Student: What is the target, and where does the binder sit?

Tutor: It is a bacterial protein of the GH39 family, possibly just one domain of it. An antibody Fv sits against a mostly helical surface. All structures here are computer models, so each binding outcome is a prediction rather than a measurement.

Student: Here are the sequences, numbered sequentially along each chain rather than by an antibody scheme.

Target: MAAHVYLSPYYFSKLFKKYQGIGFNAWVNHQRMVSAKELLCHSDWSIASIARNLGFSQTSYFCKVFRQAYQVTPQAYRQQINARSQTEPF

Starting Fv: VH: EVQLEESGPELVRPGTSVKISCKASGYIFIFNTIGWVKQRPGHGFEWIGDISPLDGMITNNEKFRGKAILTADTSSSTAYMQLSSLTSEDSAVYFCARGNKELLGKDYWGQGTSVTVSS VL: DIVLTQAAFSNPVTLGASASISCRSSKSLLDSDGITYLYWYLQKPGQSPQLLIYQASNRASGAPDRFSGSGSGTDFTLRISRVEAEDVGVYYCAQNLDLPVTFGGGTKLEIK

Predicted starting complex, target first:
Amino acid sequence: MAAHVYLSPYYFSKLFKKYQGIGFNAWVNHQRMVSAKELLCHSDWSIASIARNLGFSQTSYFCKVFRQAYQVTPQAYRQQINARSQTEPF
Amino acid sequence: EVQLEESGPELVRPGTSVKISCKASGYIFIFNTIGWVKQRPGHGFEWIGDISPLDGMITNNEKFRGKAILTADTSSSTAYMQLSSLTSEDSAVYFCARGNKELLGKDYWGQGTSVTVSS
Amino acid sequence: DIVLTQAAFSNPVTLGASASISCRSSKSLLDSDGITYLYWYLQKPGQSPQLLIYQASNRASGAPDRFSGSGSGTDFTLRISRVEAEDVGVYYCAQNLDLPVTFGGGTKLEIK
Repeated sequence: MAAHVYLSPYYFSKLFKKYQGIGFNAWVNHQRMVSAKELLCHSDWSIASIARNLGFSQTSYFCKVFRQAYQVTPQAYRQQINARSQTEPF
Repeated sequence: EVQLEESGPELVRPGTSVKISCKASGYIFIFNTIGWVKQRPGHGFEWIGDISPLDGMITNNEKFRGKAILTADTSSSTAYMQLSSLTSEDSAVYFCARGNKELLGKDYWGQGTSVTVSS
Repeated sequence: DIVLTQAAFSNPVTLGASASISCRSSKSLLDSDGITYLYWYLQKPGQSPQLLIYQASNRASGAPDRFSGSGSGTDFTLRISRVEAEDVGVYYCAQNLDLPVTFGGGTKLEIK
């Protein structure tokens, strides 16, 4: 959502927290997780490369945030998706 | 005050479909997953799958792929599970449960929806 | 799939005594992040499951302090001090280390 409207991070954080009941950093991390899912599905980038691209200085922290969002590790998710591509052409 | 309210009992015929709802309240719906779990005697609990309402991402038990279709409607804070091609083996109690992002496990459960498949 | 094994029945206990329920995993549930992904649930008669213990040893919100979890790797124990009548039900362990998420077969607590 932030990708469609660019406001100052500090103004956006205040307005977003009031409206959604969460902090700006928590919202940004959720948007990064949406992007992470897309990269896991549609690229062959390593987990470390995905984390770095999304602004995480440590891959382990990226994996923690991803697991909090989806209840599954990035690797396990990618493995499940890859298995379906091999057994389900569509 | 977290609550998950499932739709009522279903008595259905083999070969048909059924759609169970799970309405969530008391927390931010899009930031926690909703999981579905099947319970029947002799088989204990079987995890069916999880859905993230944020973007619709699904992780499921391959045993139930094709049997169960998970969806979520953020405008109503409701998750759904549709079971297709019903057989007597689908007769069970189905629970929805919130995947807590901090605990990385299911902390609040719906009351359960009984599905009975009868010829 | 990770198999979790529980005995179907606990040893019967008198009210006010301690009880222990065991869960054995086919694979270590300790992950590289230092967290053990083992969960304990109670399902009372006619009710949905309630979370008692998360990540092997942490008491969930709303769980009485007489419940405690312990264990390492593959062997886990739920202990109930001072068993009360409302503790009757089936206790399940569950793991969220690997897909698919799996549950133990459940242990019914019996009071003599």

Each trial is compared with the parent sequence, the best design so far. Do VH S52E and VL N96Y improve predicted affinity?

Tutor: No, it drops sharply. In the parent, VH S52 rests against target Y70, and the VL N96 backbone hydrogen-bonds to target R67. Both replacements are larger and might crowd the interface, but the variant has no reliable pose to show which matters.

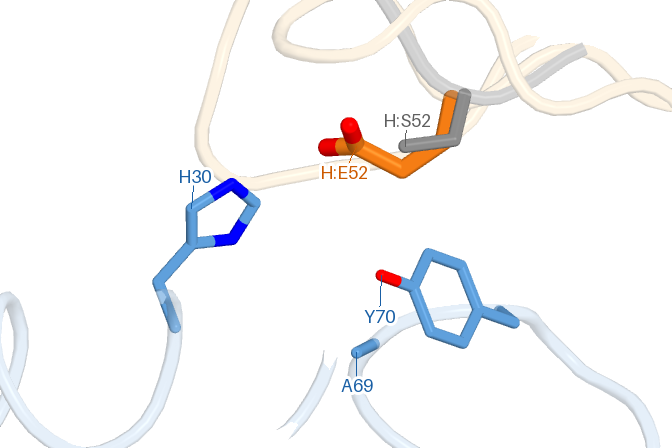
VH S52E near target H30, A69 and Y70, with the old side chain gray, the new one orange and target residues blue. Each close-up shows one of several predicted models, with close polar atoms joined by dashes; some don't hold up in repeat predictions, and the text doesn't count them.

Student: Is binding lost with VH D55W?

Tutor: Yes, predicted binding declines steeply. VH D55 forms a salt bridge with target K37, hydrogen-bonds to Y70 and touches V34. Tryptophan removes the charge and adds bulk. The resulting pose is uncertain, but this spot probably suits a small acid.

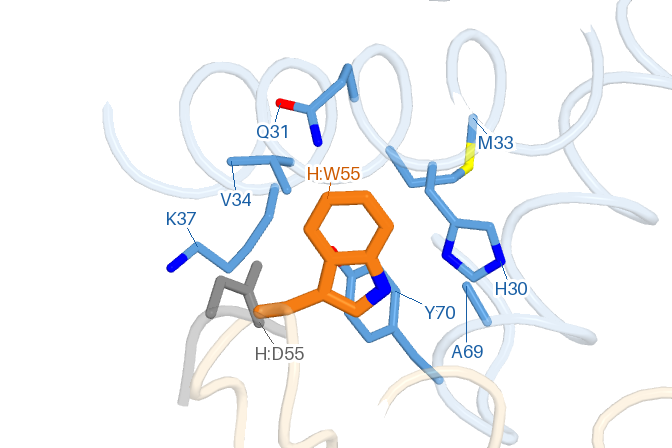
VH D55W laid onto the parent's pose, near target V34, K37 and Y70.

Student: Is it correct that VL N96H outperforms the parent sequence?

Tutor: Incorrect; it is predicted to underperform. The backbone hydrogen bond to target R67 disappears, and histidine only grazes target Q71. The ring may shift the loop. A new bond from VH E62 to target Q80 apparently doesn't compensate.

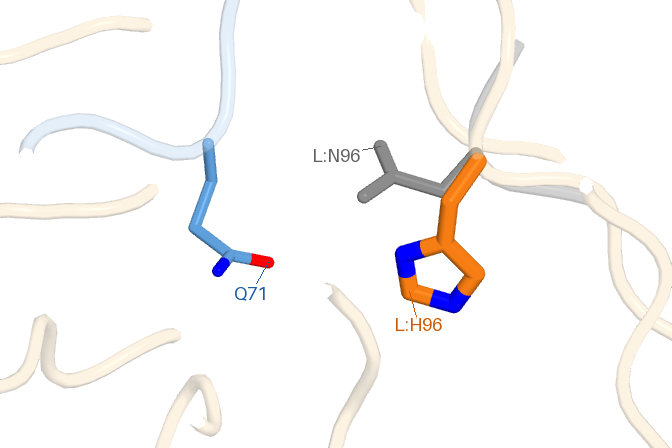
VL N96H beside target Q71.

Student: Do VH F31V and VH M57Y improve affinity?

Tutor: No, predicted affinity falls a long way. VH F31 lies against target I22 and H30, and VH M57 against K37, Y70 and Y77. Valine offers less surface, and tyrosine is stiffer than methionine. Either could hurt, and no trustworthy pose emerges.

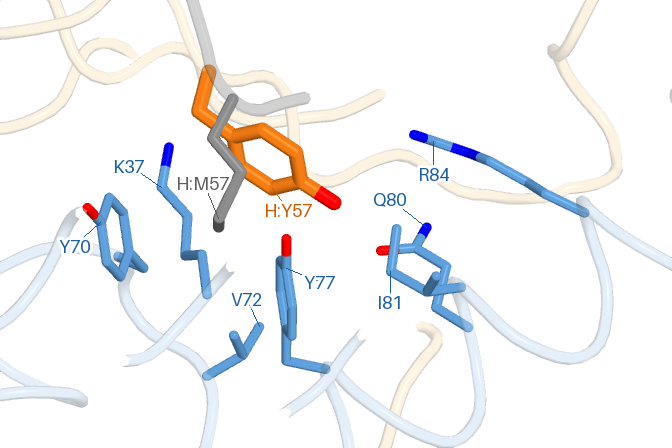
VH M57Y near target K37, Y70 and Y77.

Student: Is binding lost with VL L99K?

Tutor: Yes, it declines in the model. Leucine covers target V72 and A76. Lysine keeps V72 and hydrogen-bonds to the target Q71 backbone, but loses A76, while VH N60 loses its bond to target Q80. A charge seems poorly suited to this nonpolar patch.

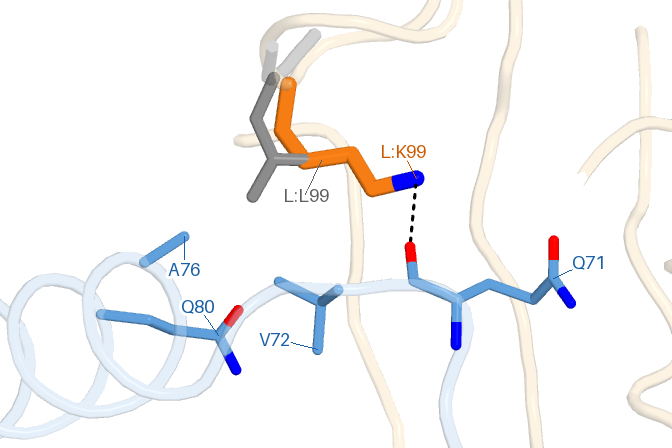
VL L99K near target Q71, V72 and A76.

Student: Does VH L54Y outperform the parent sequence?

Tutor: It does, by prediction. Leucine touches target H30 and V34. Tyrosine keeps both, reaches W27 and Q31, and hydrogen-bonds to Q31. VH I30 and F31 also gain contact with target W27. A ring tipped with a hydroxyl seems to suit this mixed aromatic and polar surface. The mutation is carried forward.

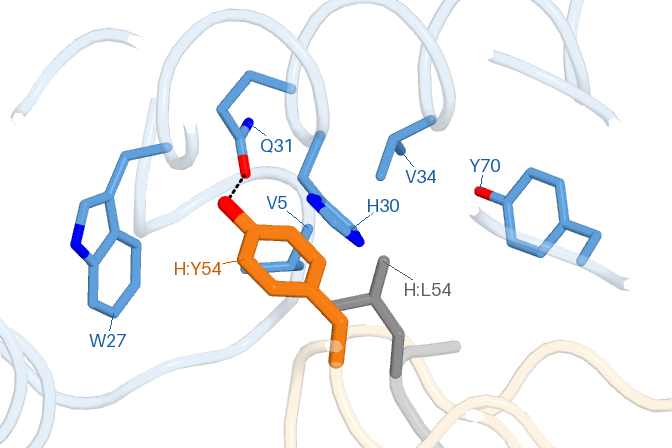
VH L54Y among target W27, H30, Q31 and V34.

Student: Do VH Y54L and VH I58T improve affinity?

Tutor: No, computed affinity drops. The restored leucine touches only target H30, giving up W27, Q31 and V34. VH position 58 skims target Y77 with either residue, and VH N60 loses a bond to target R84. Given the previous trial, removing tyrosine probably explains at least part of the drop.

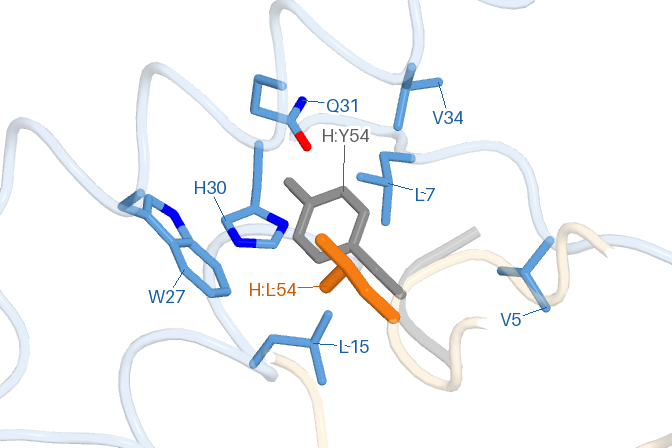
VH Y54L near target W27, H30, Q31 and V34.

Student: Is binding lost with VH F31S and VL Y37Q?

Tutor: Yes, it is expected to decline. VH F31 leans on target W27 and H30, whereas serine only brushes I22 and H30. VL Q37 still touches target R67 but lacks the tyrosine's hydrogen bond, and VL D33 loses its salt bridge there. With both regions disturbed, the cause stays open.

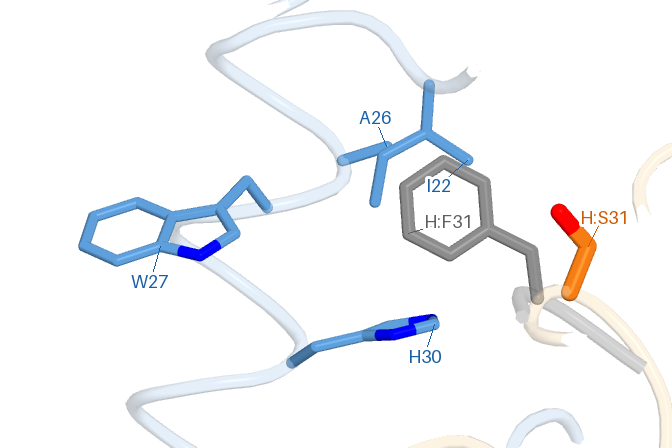
VH F31S near target I22, W27 and H30.

Student: Is it correct that VL L99Y outperforms the parent sequence?

Tutor: Incorrect; it underperforms badly in the prediction. Like lysine, tyrosine keeps target V72 and bonds to the Q71 backbone, but it gives up leucine's contacts with A76 and Q80. Despite new VH hydrogen bonds to target Q80 and T87, leucine's compact nonpolar shape appears to fit better.

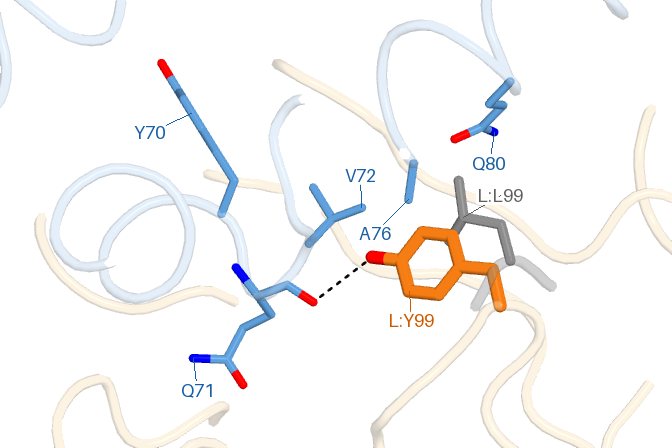
VL L99Y near target Q71, V72, A76 and Q80.

Student: Do VH F31W and VL L97A improve affinity?

Tutor: Yes, predicted affinity improves. Tryptophan keeps phenylalanine's contacts with target W27 and H30 and adds I22. VL position 97 hardly reaches target R67 before or after. The broader ring is the likelier contributor, though neither mutation is tested alone. Both join the parent sequence.

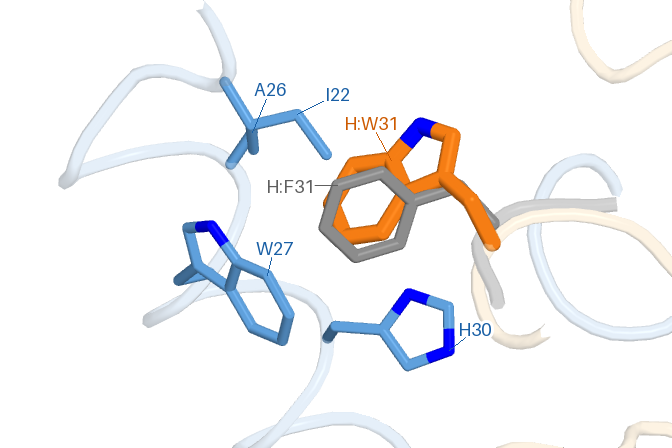
VH F31W beside target I22, A26, W27 and H30.

Student: Is binding lost with VH I58P?

Tutor: Yes, modelled binding declines greatly. Isoleucine only skims target Y77, and proline makes no lasting contact, so direct contacts explain little. Proline restricts the backbone and may distort this stretch; nearby VH N60 loses its hydrogen bond to target R84.

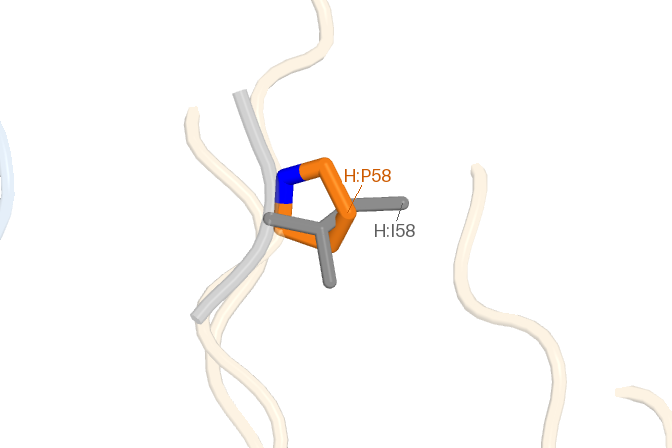
VH I58P, with no target residue close enough to draw.

Student: Does the variant with VH I28Y and VH S52V outperform the parent sequence?

Tutor: No, it is predicted to underperform. VH I28 sits against target Y19 and I22. Tyrosine instead meets Q20 and G21 and bonds to the K18 backbone. VH V52 touches target Y70, as serine does. Lost nonpolar packing at 28 or valine's branching at 52 could be responsible.

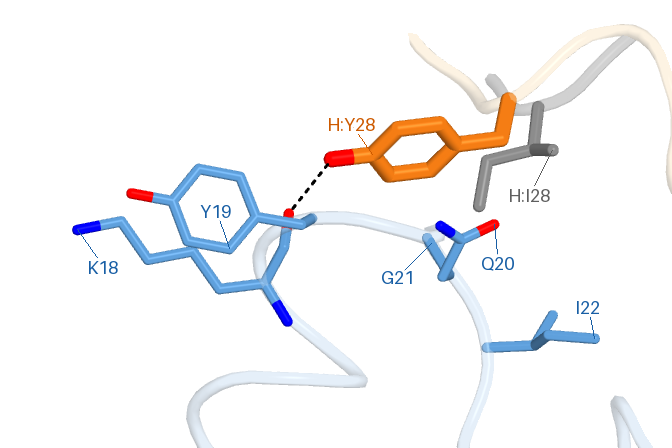
VH I28Y beside target K18, Y19, Q20, G21 and I22.

Student: Does VL Y37G improve affinity?

Tutor: No, predicted affinity is steady, and the parent sequence stays. Tyrosine touches and hydrogen-bonds to target R67, while glycine makes no stable contact. That interaction looks dispensable, perhaps because VL D31 and D33 still pair with the arginine. So losing that bond probably doesn't explain the earlier drop with VH F31S and VL Y37Q.

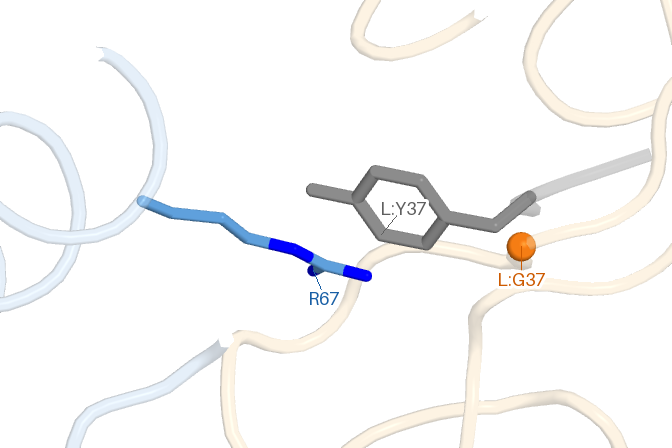
VL Y37G beside target R67.

Student: Is binding lost with VH Y54Q and VL A97L?

Tutor: Yes, computed binding declines. Glutamine touches and hydrogen-bonds to target H30 but gives up tyrosine's W27, Q31 and V34 contacts. VH W31 also loses target W27 and H30. VL position 97 remains marginal to target R67. The paired change prevents certainty, but tyrosine may help seat its neighbors.

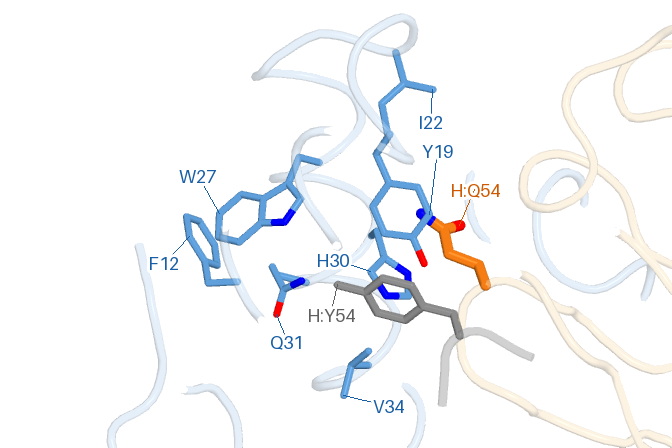
VH Y54Q near target W27, H30, Q31 and V34.

Student: Is it correct that the variant with VH K101R and VH L104I outperforms the parent sequence?

Tutor: Correct; it is predicted to do better. VH K101 touches target Q68. Arginine keeps that, adds A69 and hydrogen-bonds to H30, plausibly through its broad guanidinium group. VH I104 contacts target R67 and Q68 just as leucine does. The VH I30 backbone also gains a bond to target H30. The contacts point toward arginine without isolating it, and both mutations are kept.

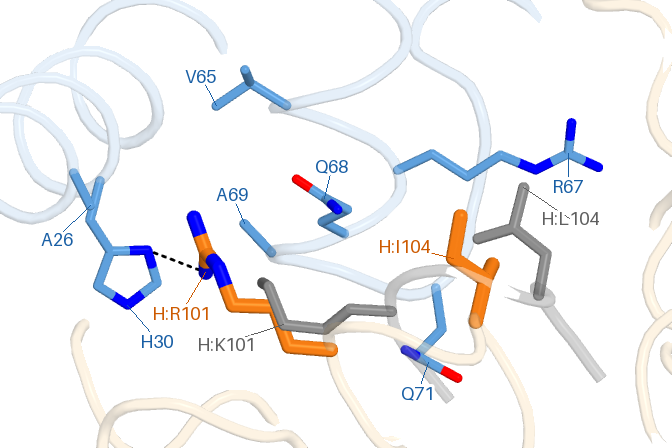
VH K101R and VH L104I near target H30, R67, Q68 and A69.

Student: Does VH K106T improve affinity?

Tutor: No, it holds steady in the model. Lysine just grazes target Q71, and threonine has no consistent contact, which suggests a peripheral position. VL N96 loses a bond to the target Q71 backbone at no evident cost. The parent sequence is unchanged.

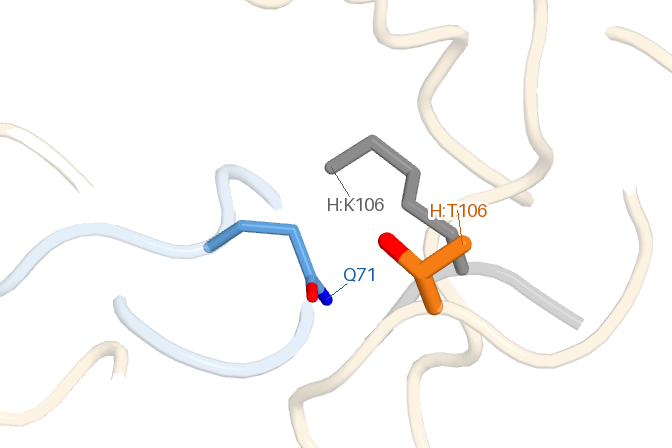
VH K106T near target Q71.

Student: Is binding lost with VH Y54I and VL N96I?

Tutor: Yes, predicted binding declines. VH I54 touches target Y19 and H30 but loses W27, Q31 and V34, and VH I28 and I30 lose W27 too. VL I96 keeps the backbone bond to target R67 but not asparagine's bond to the Q71 backbone. Either mutation may contribute, though every variant replacing VH Y54 fares worse.

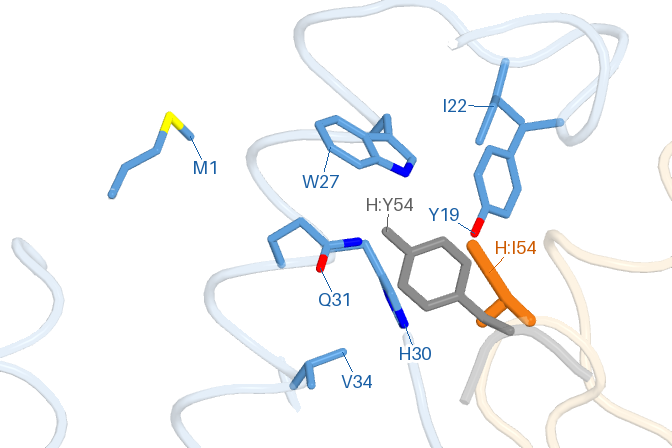
VH Y54I near target Y19, W27, H30, Q31 and V34.

Student: Which design is best overall?

Tutor: The one carrying VH F31W, L54Y, K101R and L104I with VL L97A. It is predicted to bind far better than the starting Fv, with a confidently modelled interface.

Final sequence: VH: EVQLEESGPELVRPGTSVKISCKASGYIFIWNTIGWVKQRPGHGFEWIGDISPYDGMITNNEKFRGKAILTADTSSSTAYMQLSSLTSEDSAVYFCARGNRELIGKDYWGQGTSVTVSS VL: DIVLTQAAFSNPVTLGASASISCRSSKSLLDSDGITYLYWYLQKPGQSPQLLIYQASNRASGAPDRFSGSGSGTDFTLRISRVEAEDVGVYYCAQNADLPVTFGGGTKLEIK

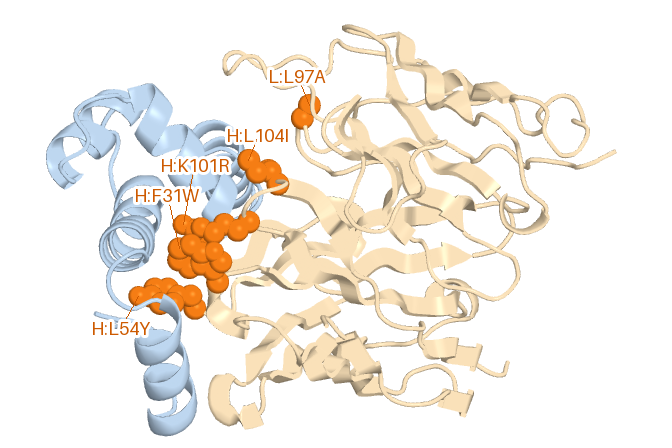
The final complex, with the target pale blue, the binder pale orange and side chains that differ from the start as orange spheres.

Student: What does this target want from a binder?

Tutor: The predictions favor large aromatics against target W27 and H30. Tyrosine at VH 54, which also bonds to Q31, is the best-supported gain. Tryptophan at VH 31 and arginine at VH 101, reaching target H30 and A69, look helpful, though each arrives with another mutation.

They also favor keeping a small acid at VH 55 for target K37 and Y70, leucine at VL 99 over V72 and A76, and asparagine at VL 96 beside R67 and Q71. Salt bridges from VL D31 and D33 to target R67, and from VH E62 to R84, feature in the final model but are never tested directly. VL 37 and VH 106 tolerate the smaller residues tried.

The changes to avoid, by these predictions, are tryptophan at VH 55, proline at VH 58, histidine at VL 96, lysine or tyrosine at VL 99, and probably smaller side chains at VH 31 and 54. An added hydrogen bond is no guarantee of improvement when it costs nonpolar packing.